# Side-chain substitutions in a minibinder against a Natronomonas MarR family regulator

The target was a MarR family transcriptional regulator from Natronomonas, possibly a single domain of the full protein. The site comprised helical surfaces bearing both nonpolar and charged side chains, together with an adjoining strand and loops.

Target sequence: MSTDDPVELGVQLLARLEHAELSLPELIDRIETVSTHPETTRAILEEAERRGHISRDGETVKPVSGQFLSFESEVVTRGGEFECRRCGASISTGYFMKLEAGEHGPFGSSCIRKVTGRE

Starting binder, 66 residues in two helices: NERLERQIEEIIEQVEKQSREVREYYREVSSSGGMSRADVKRLIKMIHRLVLYILMLIDLIEELLQ

A model of the two together, with the target as the first chain:
């Protein structure tokens, strides 16, 4: 299921990141799994910063985690034919994040870990 | 004001880097016998990221009016 509000979806994604630190391009890599349109990506960044989910000092970004994503209860898997939103690869098992604004995915298993910083 | 100046410099640097990457990618794919639909989509995505950096720069410059 998709959301009608990509800004809210992106902000909720950034609220669940586990990285100690990211470069600005690395943060934008995560945002672009939601939307690549610059006004939308800017809005996600601004709102996540305003809500305190990330702290940015120039090119250095630090997620301010409130609660990490529970892979047992907040990630669902589905069989099918999908294209990973991070890398574009064809996958037969899609991993989806269950965020309040909607489901975000599909991802491959390694890509969902990379996006969230679980690795 | 010192923090803001550093942030401005860093975004300008990202604009320069991203612009260079757009040019290099364009040259690479346009010289290989024409651009596929996937090549065009990737180029557009890279340009969208460049626009994002420019918007962020404008926001930072506007903070100088505060």
């Amino acid at each position: 299921m998709s959301t009608d509000d990509p800004v809210e979806l992106g902000v909720q994604l950034l609220a669940r990141l586990e990285h100690a630190e990211l470069s600005l391009p690395e943060l934008i890599d995560r945002i672009e799994t939601v939307s690549t349109h610059p006004e939308t990506t800017r809005a996600i960044l601004e709102e996540a910063e305003r809500r305190g989910h990330i702290s940015r000092d120039g090119e250095t970004v630090k997620p301010v985690s409130g609660q990490f994503l529970s892979f047992e209860s907040e990630v669902v898997t589905r069989g099918g034919e999908f294209e990973c939103r991070r890398c574009g690869a064809s996958i037969s098992t899609g991993y989806f994040m269950k965020l309040e604004a909607g489901e975000h995915g599909p991802f491959g298993s390694s890509c969902i870990r990379k996006v969230t910083g679980r690795e | 004001n010192e923090r803001l100046e550093r942030q401005i410099e860093e975004i300008i640097e990202q604009v320069e880097k991203q612009s260079r990457e757009v040019r290099e990618y364009y040259r690479e794919v346009s010289s290989s016998g024409g651009m596929s639909r996937a090549d065009v989509k990737r180029l557009i995505k890279m340009i969208h990221r460049l626009v994002l950096y420019i918007l962020m720069l404008i926001d930072l410059i506007e903070e100088l009016l505060q």

All structures and outcomes were computed, with each design judged at its predicted interface, and none was measured. Each design was built on and compared with the best so far, termed the incumbent. All substitutions were in the binder.

## 1. Position 65

Alanine in place of Leu65, near the end of helix 2, was predicted to be beneficial and was carried forward. Neither side chain steadily touched the target. Elsewhere, binder Leu52 gained packing on target Leu45, while binder Glu10 lost a hydrogen bond to the backbone of target Glu59. Any benefit was presumably indirect.

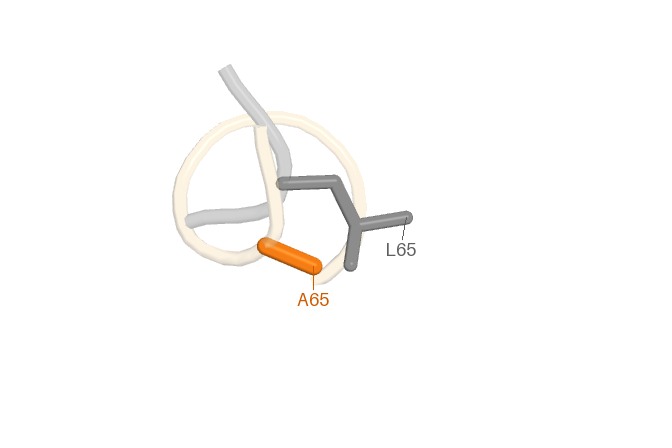
Alanine in place of Leu65, with no target residue near enough to draw; close-ups show old side chains in gray, new ones in orange and target residues in blue. These views use one predicted model apiece and draw its polar contacts as dashes; the description keeps to bonds found in a majority of the models.

## 2. Position 48

Arginine in place of His48, on helix 2, was predicted to be neutral, and the incumbent stood. Histidine had hydrogen-bonded to the backbone of target Thr36 and rested on target Pro38. The longer arginine also bonded to Thr36 and packed against both residues, apparently filling much the same role.

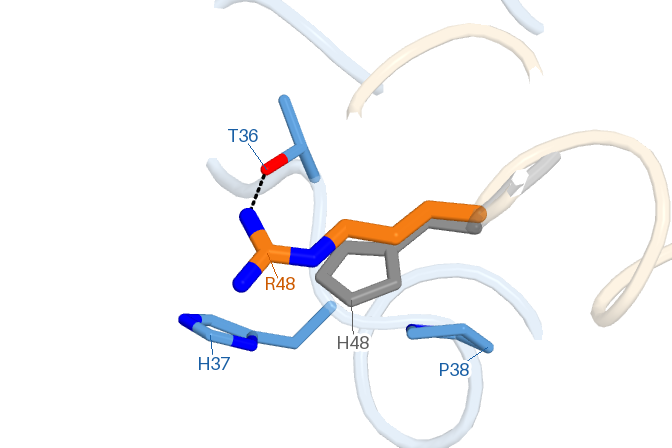
Arginine in place of His48, beside target Thr36, His37 and Pro38.

## 3. Position 19

Alanine in place of Ser19, on helix 1, was predicted to be harmless but was not retained. Alanine generally favors helices, yet neither residue made lasting contact with the target here.

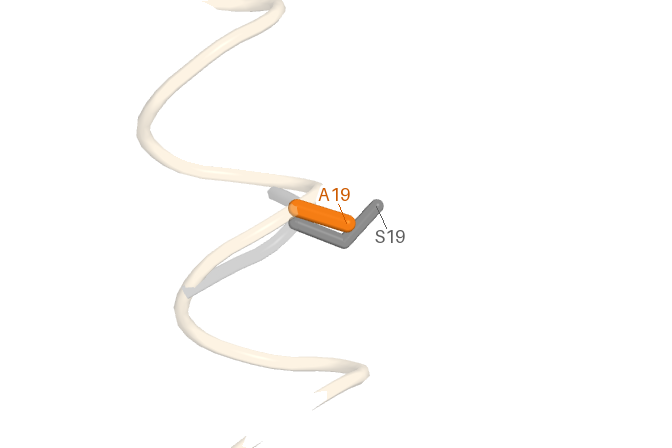
Alanine in place of Ser19, with no target residue close enough to show.

## 4. Position 52

With asparagine in place of Leu52, the effect was predicted to be strongly deleterious, and the design was discarded. Leucine had nestled among target Ile28, Thr41, Arg42 and Leu45, whereas the variant could not be placed reliably on the target. A small polar amide was probably a poor match for this largely nonpolar patch.

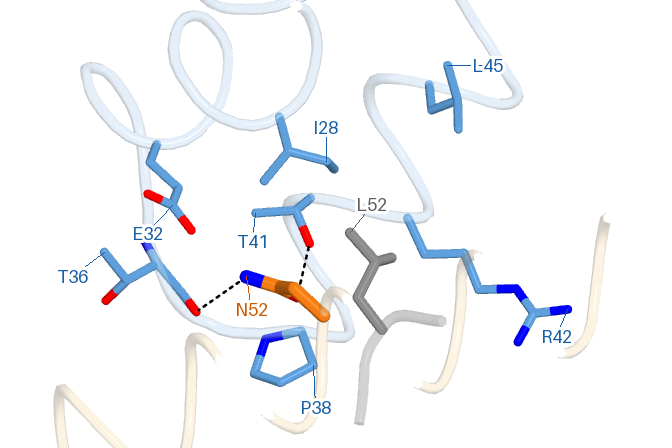
Asparagine in place of Leu52, with target residues including Ile28, Thr41, Arg42 and Leu45.

## 5. Positions 3, 6 and 49

Histidine in place of Arg3, with glutamine in place of both Arg6 and Arg49, was predicted to be very harmful and was dropped. No dependable binding arrangement emerged. In the incumbent, Arg3 only grazed target Arg56 and Arg6 had no steady partner, but Arg49 lay against target Ile28 and formed salt bridges with target Asp29 and Glu32. Losing that charge pairing was the likeliest cause, although it was not tested alone.

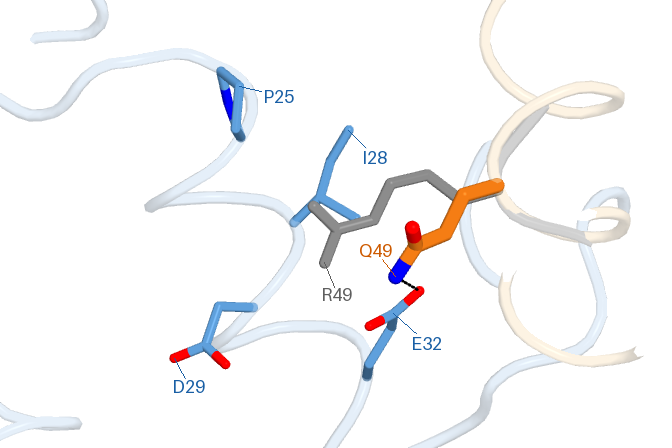
Glutamine in place of Arg49, near target Pro25, Ile28, Asp29 and Glu32.

## 6. Positions 13, 14 and 48

Arginine in place of Glu13, leucine in place of Gln14 and arginine in place of His48 were together predicted to be helpful, giving a new incumbent. On helix 1, the charge reversal at position 13 created a salt bridge with target Glu59, and Leu14 offered a nonpolar surface to target Pro25, where glutamine had packed. Arg48 engaged target Thr36 and Pro38 as in design 2. Its neutrality there suggested that the helix 1 substitutions mattered, but their contributions could not be separated.

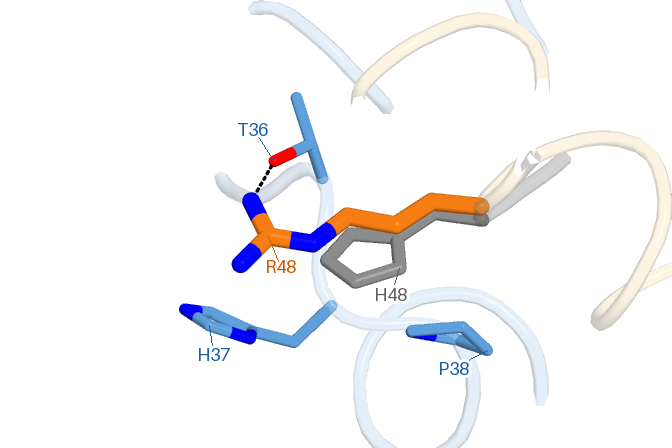
Arginine in place of His48, next to target Thr36, His37 and Pro38.

## 7. Positions 13 and 52

Valine in place of Arg13 and glutamine in place of Leu52 were predicted to be severely deleterious as a pair, and neither was kept. Valine gave up the salt bridge to target Glu59. Glutamine hydrogen-bonded to target Thr41 and the backbone of target Arg42 but lost contact with target Ile28. As with asparagine, polarity at position 52 appeared costly, here despite new hydrogen bonds.

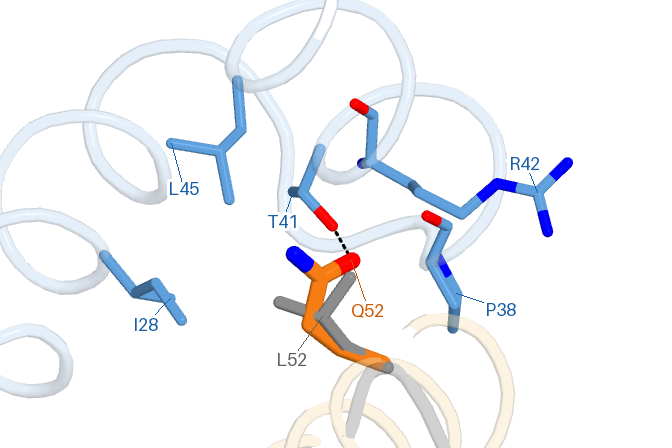
Glutamine in place of Leu52, among target Ile28, Pro38, Thr41, Arg42 and Leu45.

## 8. Positions 45, 49 and 52

A design with glutamate in place of Lys45, lysine in place of Arg49 and arginine in place of Leu52 was predicted to be highly harmful and was rejected. Its placement on the target was uncertain. Lys45 had packed on target Glu32 and Thr36 and formed a salt bridge with the former, which glutamate would be expected to repel. Arg52 would bring charge into the nonpolar patch, and Lys49 might not reproduce arginine's pairing. Any of these could have contributed.

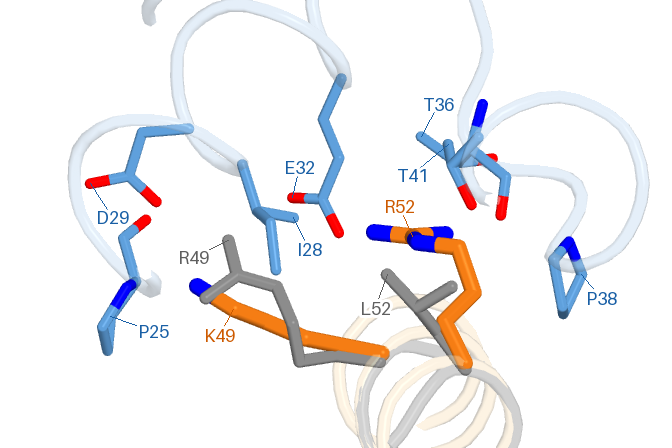
Arginine in place of Leu52 and lysine in place of Arg49, laid onto the earlier design's pose near target Ile28, Asp29, Glu32 and Thr41.

## 9. Positions 14, 52 and 55

Serine in place of Leu14, methionine in place of Leu52 and glutamine in place of Leu55 were jointly predicted to be strongly deleterious, leaving the incumbent unchanged. Serine traded packing on target Pro25 for a hydrogen bond to target Glu59. Methionine kept target Ile28 and Thr41 and reached Leu45 but left Arg42, while Gln55 lost target Pro38. Reduced nonpolar coverage of the prolines may have mattered, so methionine could not be singled out.

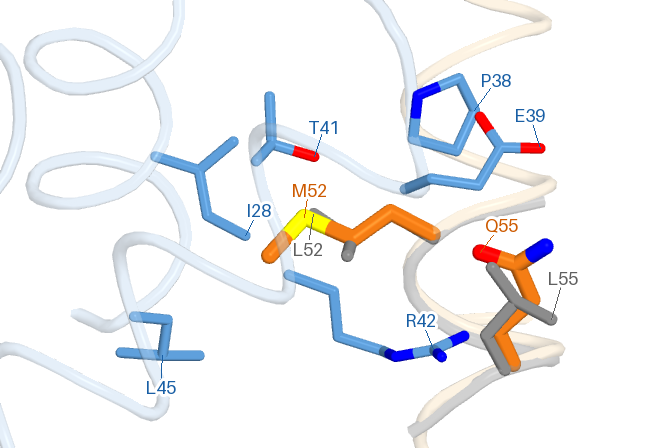
Methionine in place of Leu52 and glutamine in place of Leu55, with target Ile28, Pro38, Thr41, Arg42 and Leu45.

## 10. Positions 49, 53 and 55

Lysine in place of Arg49, with phenylalanine in place of both Tyr53 and Leu55, was predicted to be very harmful and was set aside. The phenylalanines preserved existing packing, on target Ile28 and on target Pro38 and Arg42, respectively. Lysine held target Asp29 but lost Glu32 and Ile28. This suggested that arginine's broad guanidinium group offered more than charge, although the aromatic substitutions may also have carried a cost.

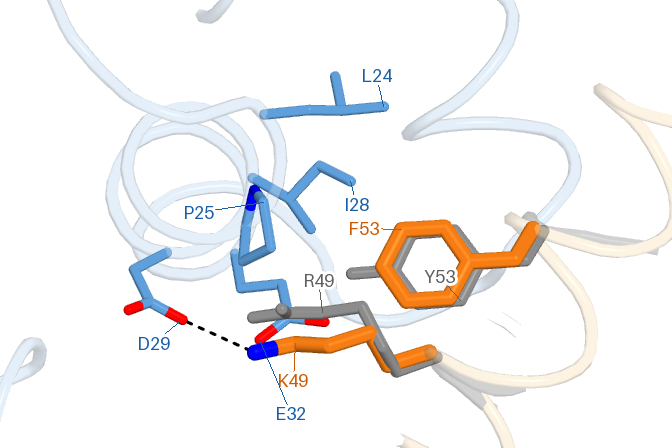
Lysine in place of Arg49 and phenylalanine in place of Tyr53, near target Leu24, Ile28, Asp29 and Glu32.

## 11. Position 12

Alanine in place of Ile12, on helix 1, was predicted to be neutral and was not adopted. Neither residue engaged the target. Binder Arg3 and Arg6 gained salt bridges to target Asp57 without evident benefit.

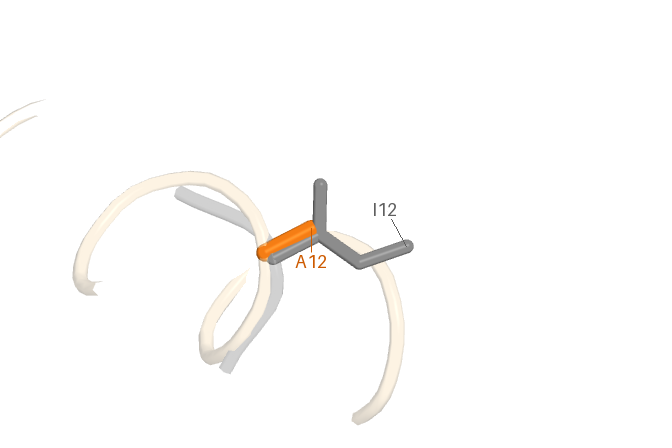
Alanine in place of Ile12, with no target residue within drawing range.

## 12. Positions 48 and 49

Asparagine in place of both Arg48 and Arg49 was predicted to be severely deleterious, so the arginines stayed. Asn48 made the same kinds of contact as the original histidine, with target Thr36 and Pro38. Asn49 managed only a hydrogen bond to target Glu32, surrendering the salt bridges and the packing on target Ile28. Suspicion again fell on position 49, though binder Leu55 and Met56 also lost packing.

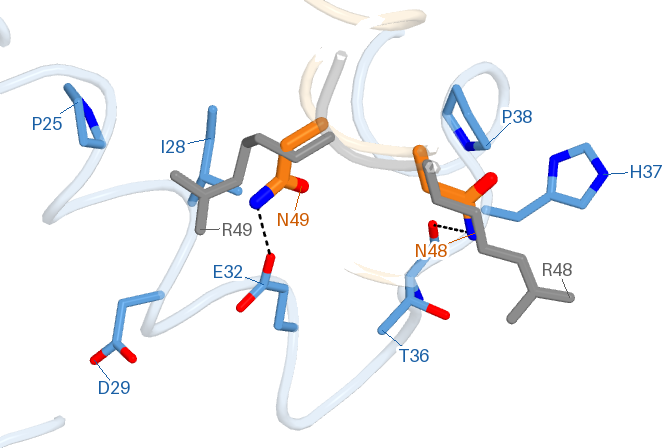
Asparagine in place of Arg48 and Arg49, with target Ile28, Asp29, Glu32, Thr36 and Pro38.

## 13. Positions 7 and 14

Glutamate in place of Gln7 and alanine in place of Leu14 were predicted to be harmful in combination and were not retained. Glutamate turned a glancing contact with target Arg56 into a salt bridge, but alanine no longer reached target Pro25 and only brushed target Glu59. The lost packing plausibly outweighed the new ion pair.

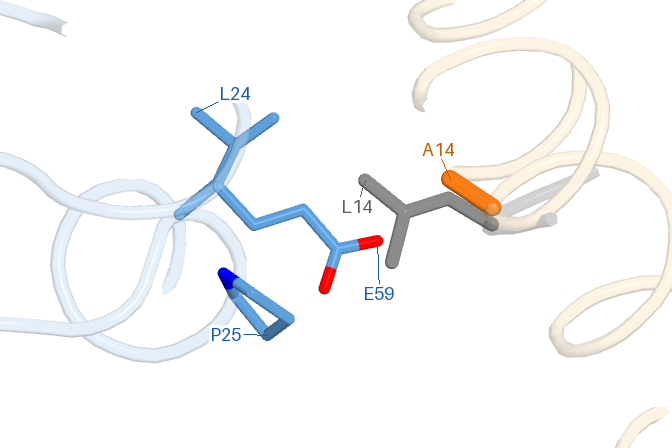
Alanine in place of Leu14, near target Leu24, Pro25 and Glu59.

## 14. Position 55

Methionine in place of Leu55 was predicted to be harmless, and the incumbent remained. It preserved leucine's packing on target Pro38 and Arg42 and extended to target Glu39. Either aliphatic side chain seemed adequate.

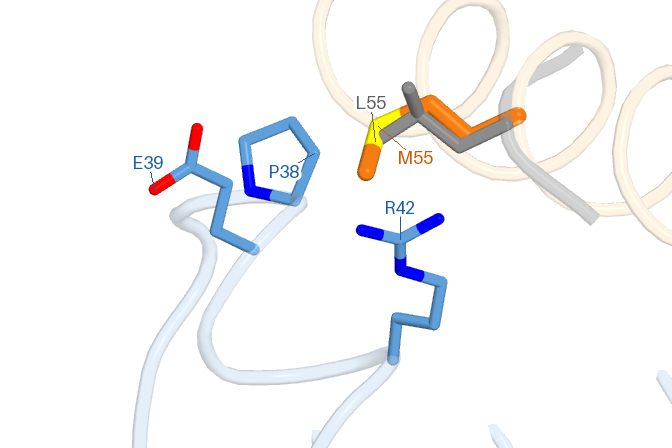
Methionine in place of Leu55, beside target Pro38, Glu39 and Arg42.

## 15. Position 39

For glutamate in place of Asp39, on helix 2, the effect was predicted to be neutral, and aspartate stayed. The substitution conserved charge, and neither residue had a steady target partner.

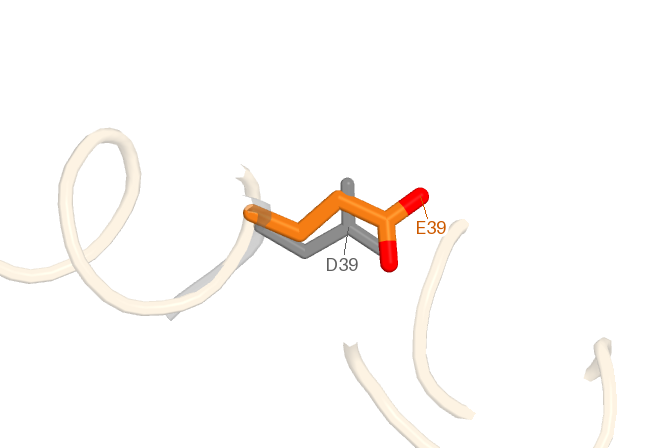
Glutamate in place of Asp39, with no target residue near enough to appear.

## 16. Positions 13 and 53

Asparagine in place of Arg13 and tryptophan in place of Tyr53 were predicted to be neutral together and were not carried forward. The salt bridge to target Glu59 disappeared, while the larger ring spread from target Ile28 onto Leu24 and Pro25. The effects may have cancelled, or both may have been small.

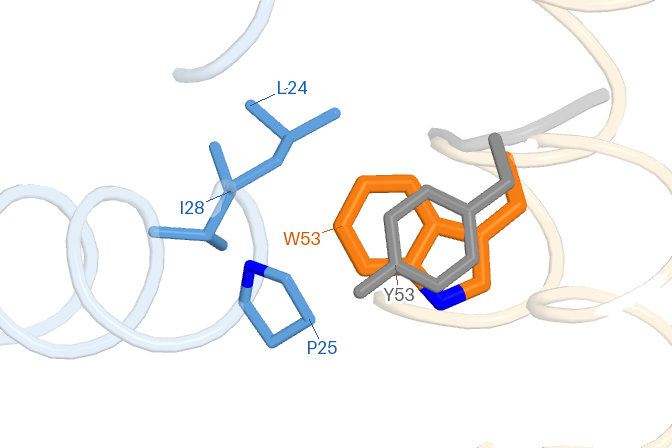
Tryptophan in place of Tyr53, with target Leu24, Pro25 and Ile28.

## 17. Positions 9 and 56

Serine in place of Glu9 and leucine in place of Met56 were predicted to be beneficial, and this design became the incumbent. Position 9 lacked steady target contact throughout. Leu56 kept methionine's packing on target Leu45 but not Leu24, and binder Tyr53 left target Ile28. Meanwhile, binder Arg6 paired with target Asp57, and binder Gln7 hydrogen-bonded to that aspartate and packed on target Gly58. Similar gains had accompanied design 12, so the contacts did not clearly explain the improvement.

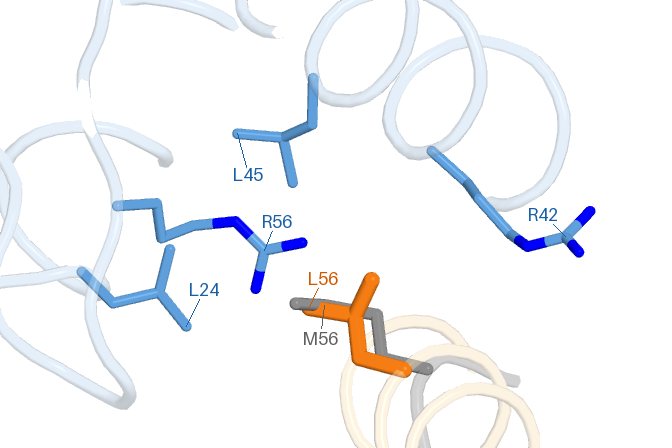
Leucine in place of Met56, near target Leu24, Arg42, Leu45 and Arg56.

## 18. Position 2

Alanine in place of Glu2, at the start of helix 1, was predicted to be harmless and was not kept. Neither side chain formed a persistent target contact.

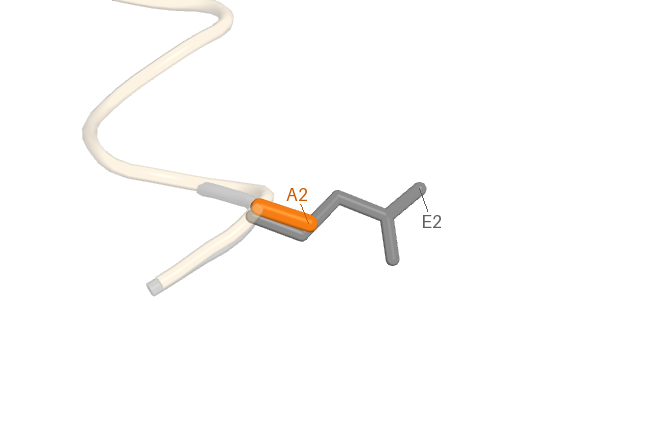
Alanine in place of Glu2, with no target residue close enough to draw.

## 19. Positions 31 and 55

Glycine in place of Ser31 and methionine in place of Leu55 were predicted to be neutral, and the incumbent was retained. Position 31, on helix 1, stayed out of steady contact. Methionine again added target Glu39 to the packing on Pro38 and Arg42, without apparent advantage.

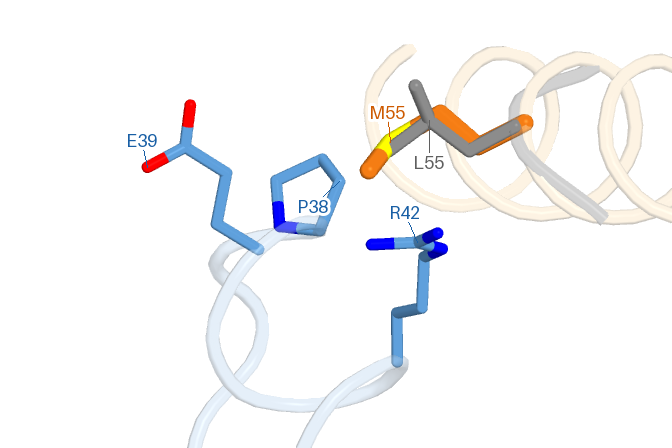
Methionine in place of Leu55, alongside target Pro38, Glu39 and Arg42.

## The final design and what the target favored

Design 17 was best overall, carrying Ser9, Arg13, Leu14, Arg48, Leu56 and Ala65. It was predicted to be far better than the start, with a confidently modelled interface.

Final binder sequence: NERLERQISEIIRLVEKQSREVREYYREVSSSGGMSRADVKRLIKMIRRLVLYILLLIDLIEELAQ

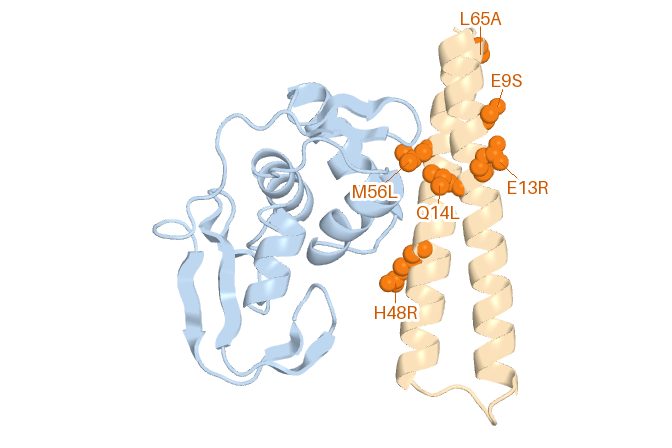
The final complex, with the target pale blue, the binder pale orange and side chains that differ from the start as orange spheres.

The predictions favored a nonpolar face on binder helix 2, centered on Leu52 against target Ile28, Thr41 and Arg42. Around it, binder Val51 and a leucine or methionine at position 55 covered target Pro38, and binder Leu56 met target Leu45. On helix 1, binder Leu14 packed on target Leu24 and Pro25.

Complementary charges bordered this face. Binder Arg49 paired with target Asp29 and Glu32, and every design replacing it fared far worse, although always alongside other substitutions. Binder Lys45 also paired with target Glu32, binder Arg3 and Arg6 with target Asp57, and binder Asp59 with target Arg42, despite the like-charged target Glu46 nearby. Binder position 48 accepted histidine or arginine at target Thr36 and Pro38.

The predictions argued most clearly against polar residues at binder position 52 and, less directly, against replacing Arg49, shrinking Leu14 or making position 45 acidic. Added hydrogen bonds or salt bridges did not rescue designs that gave up central packing.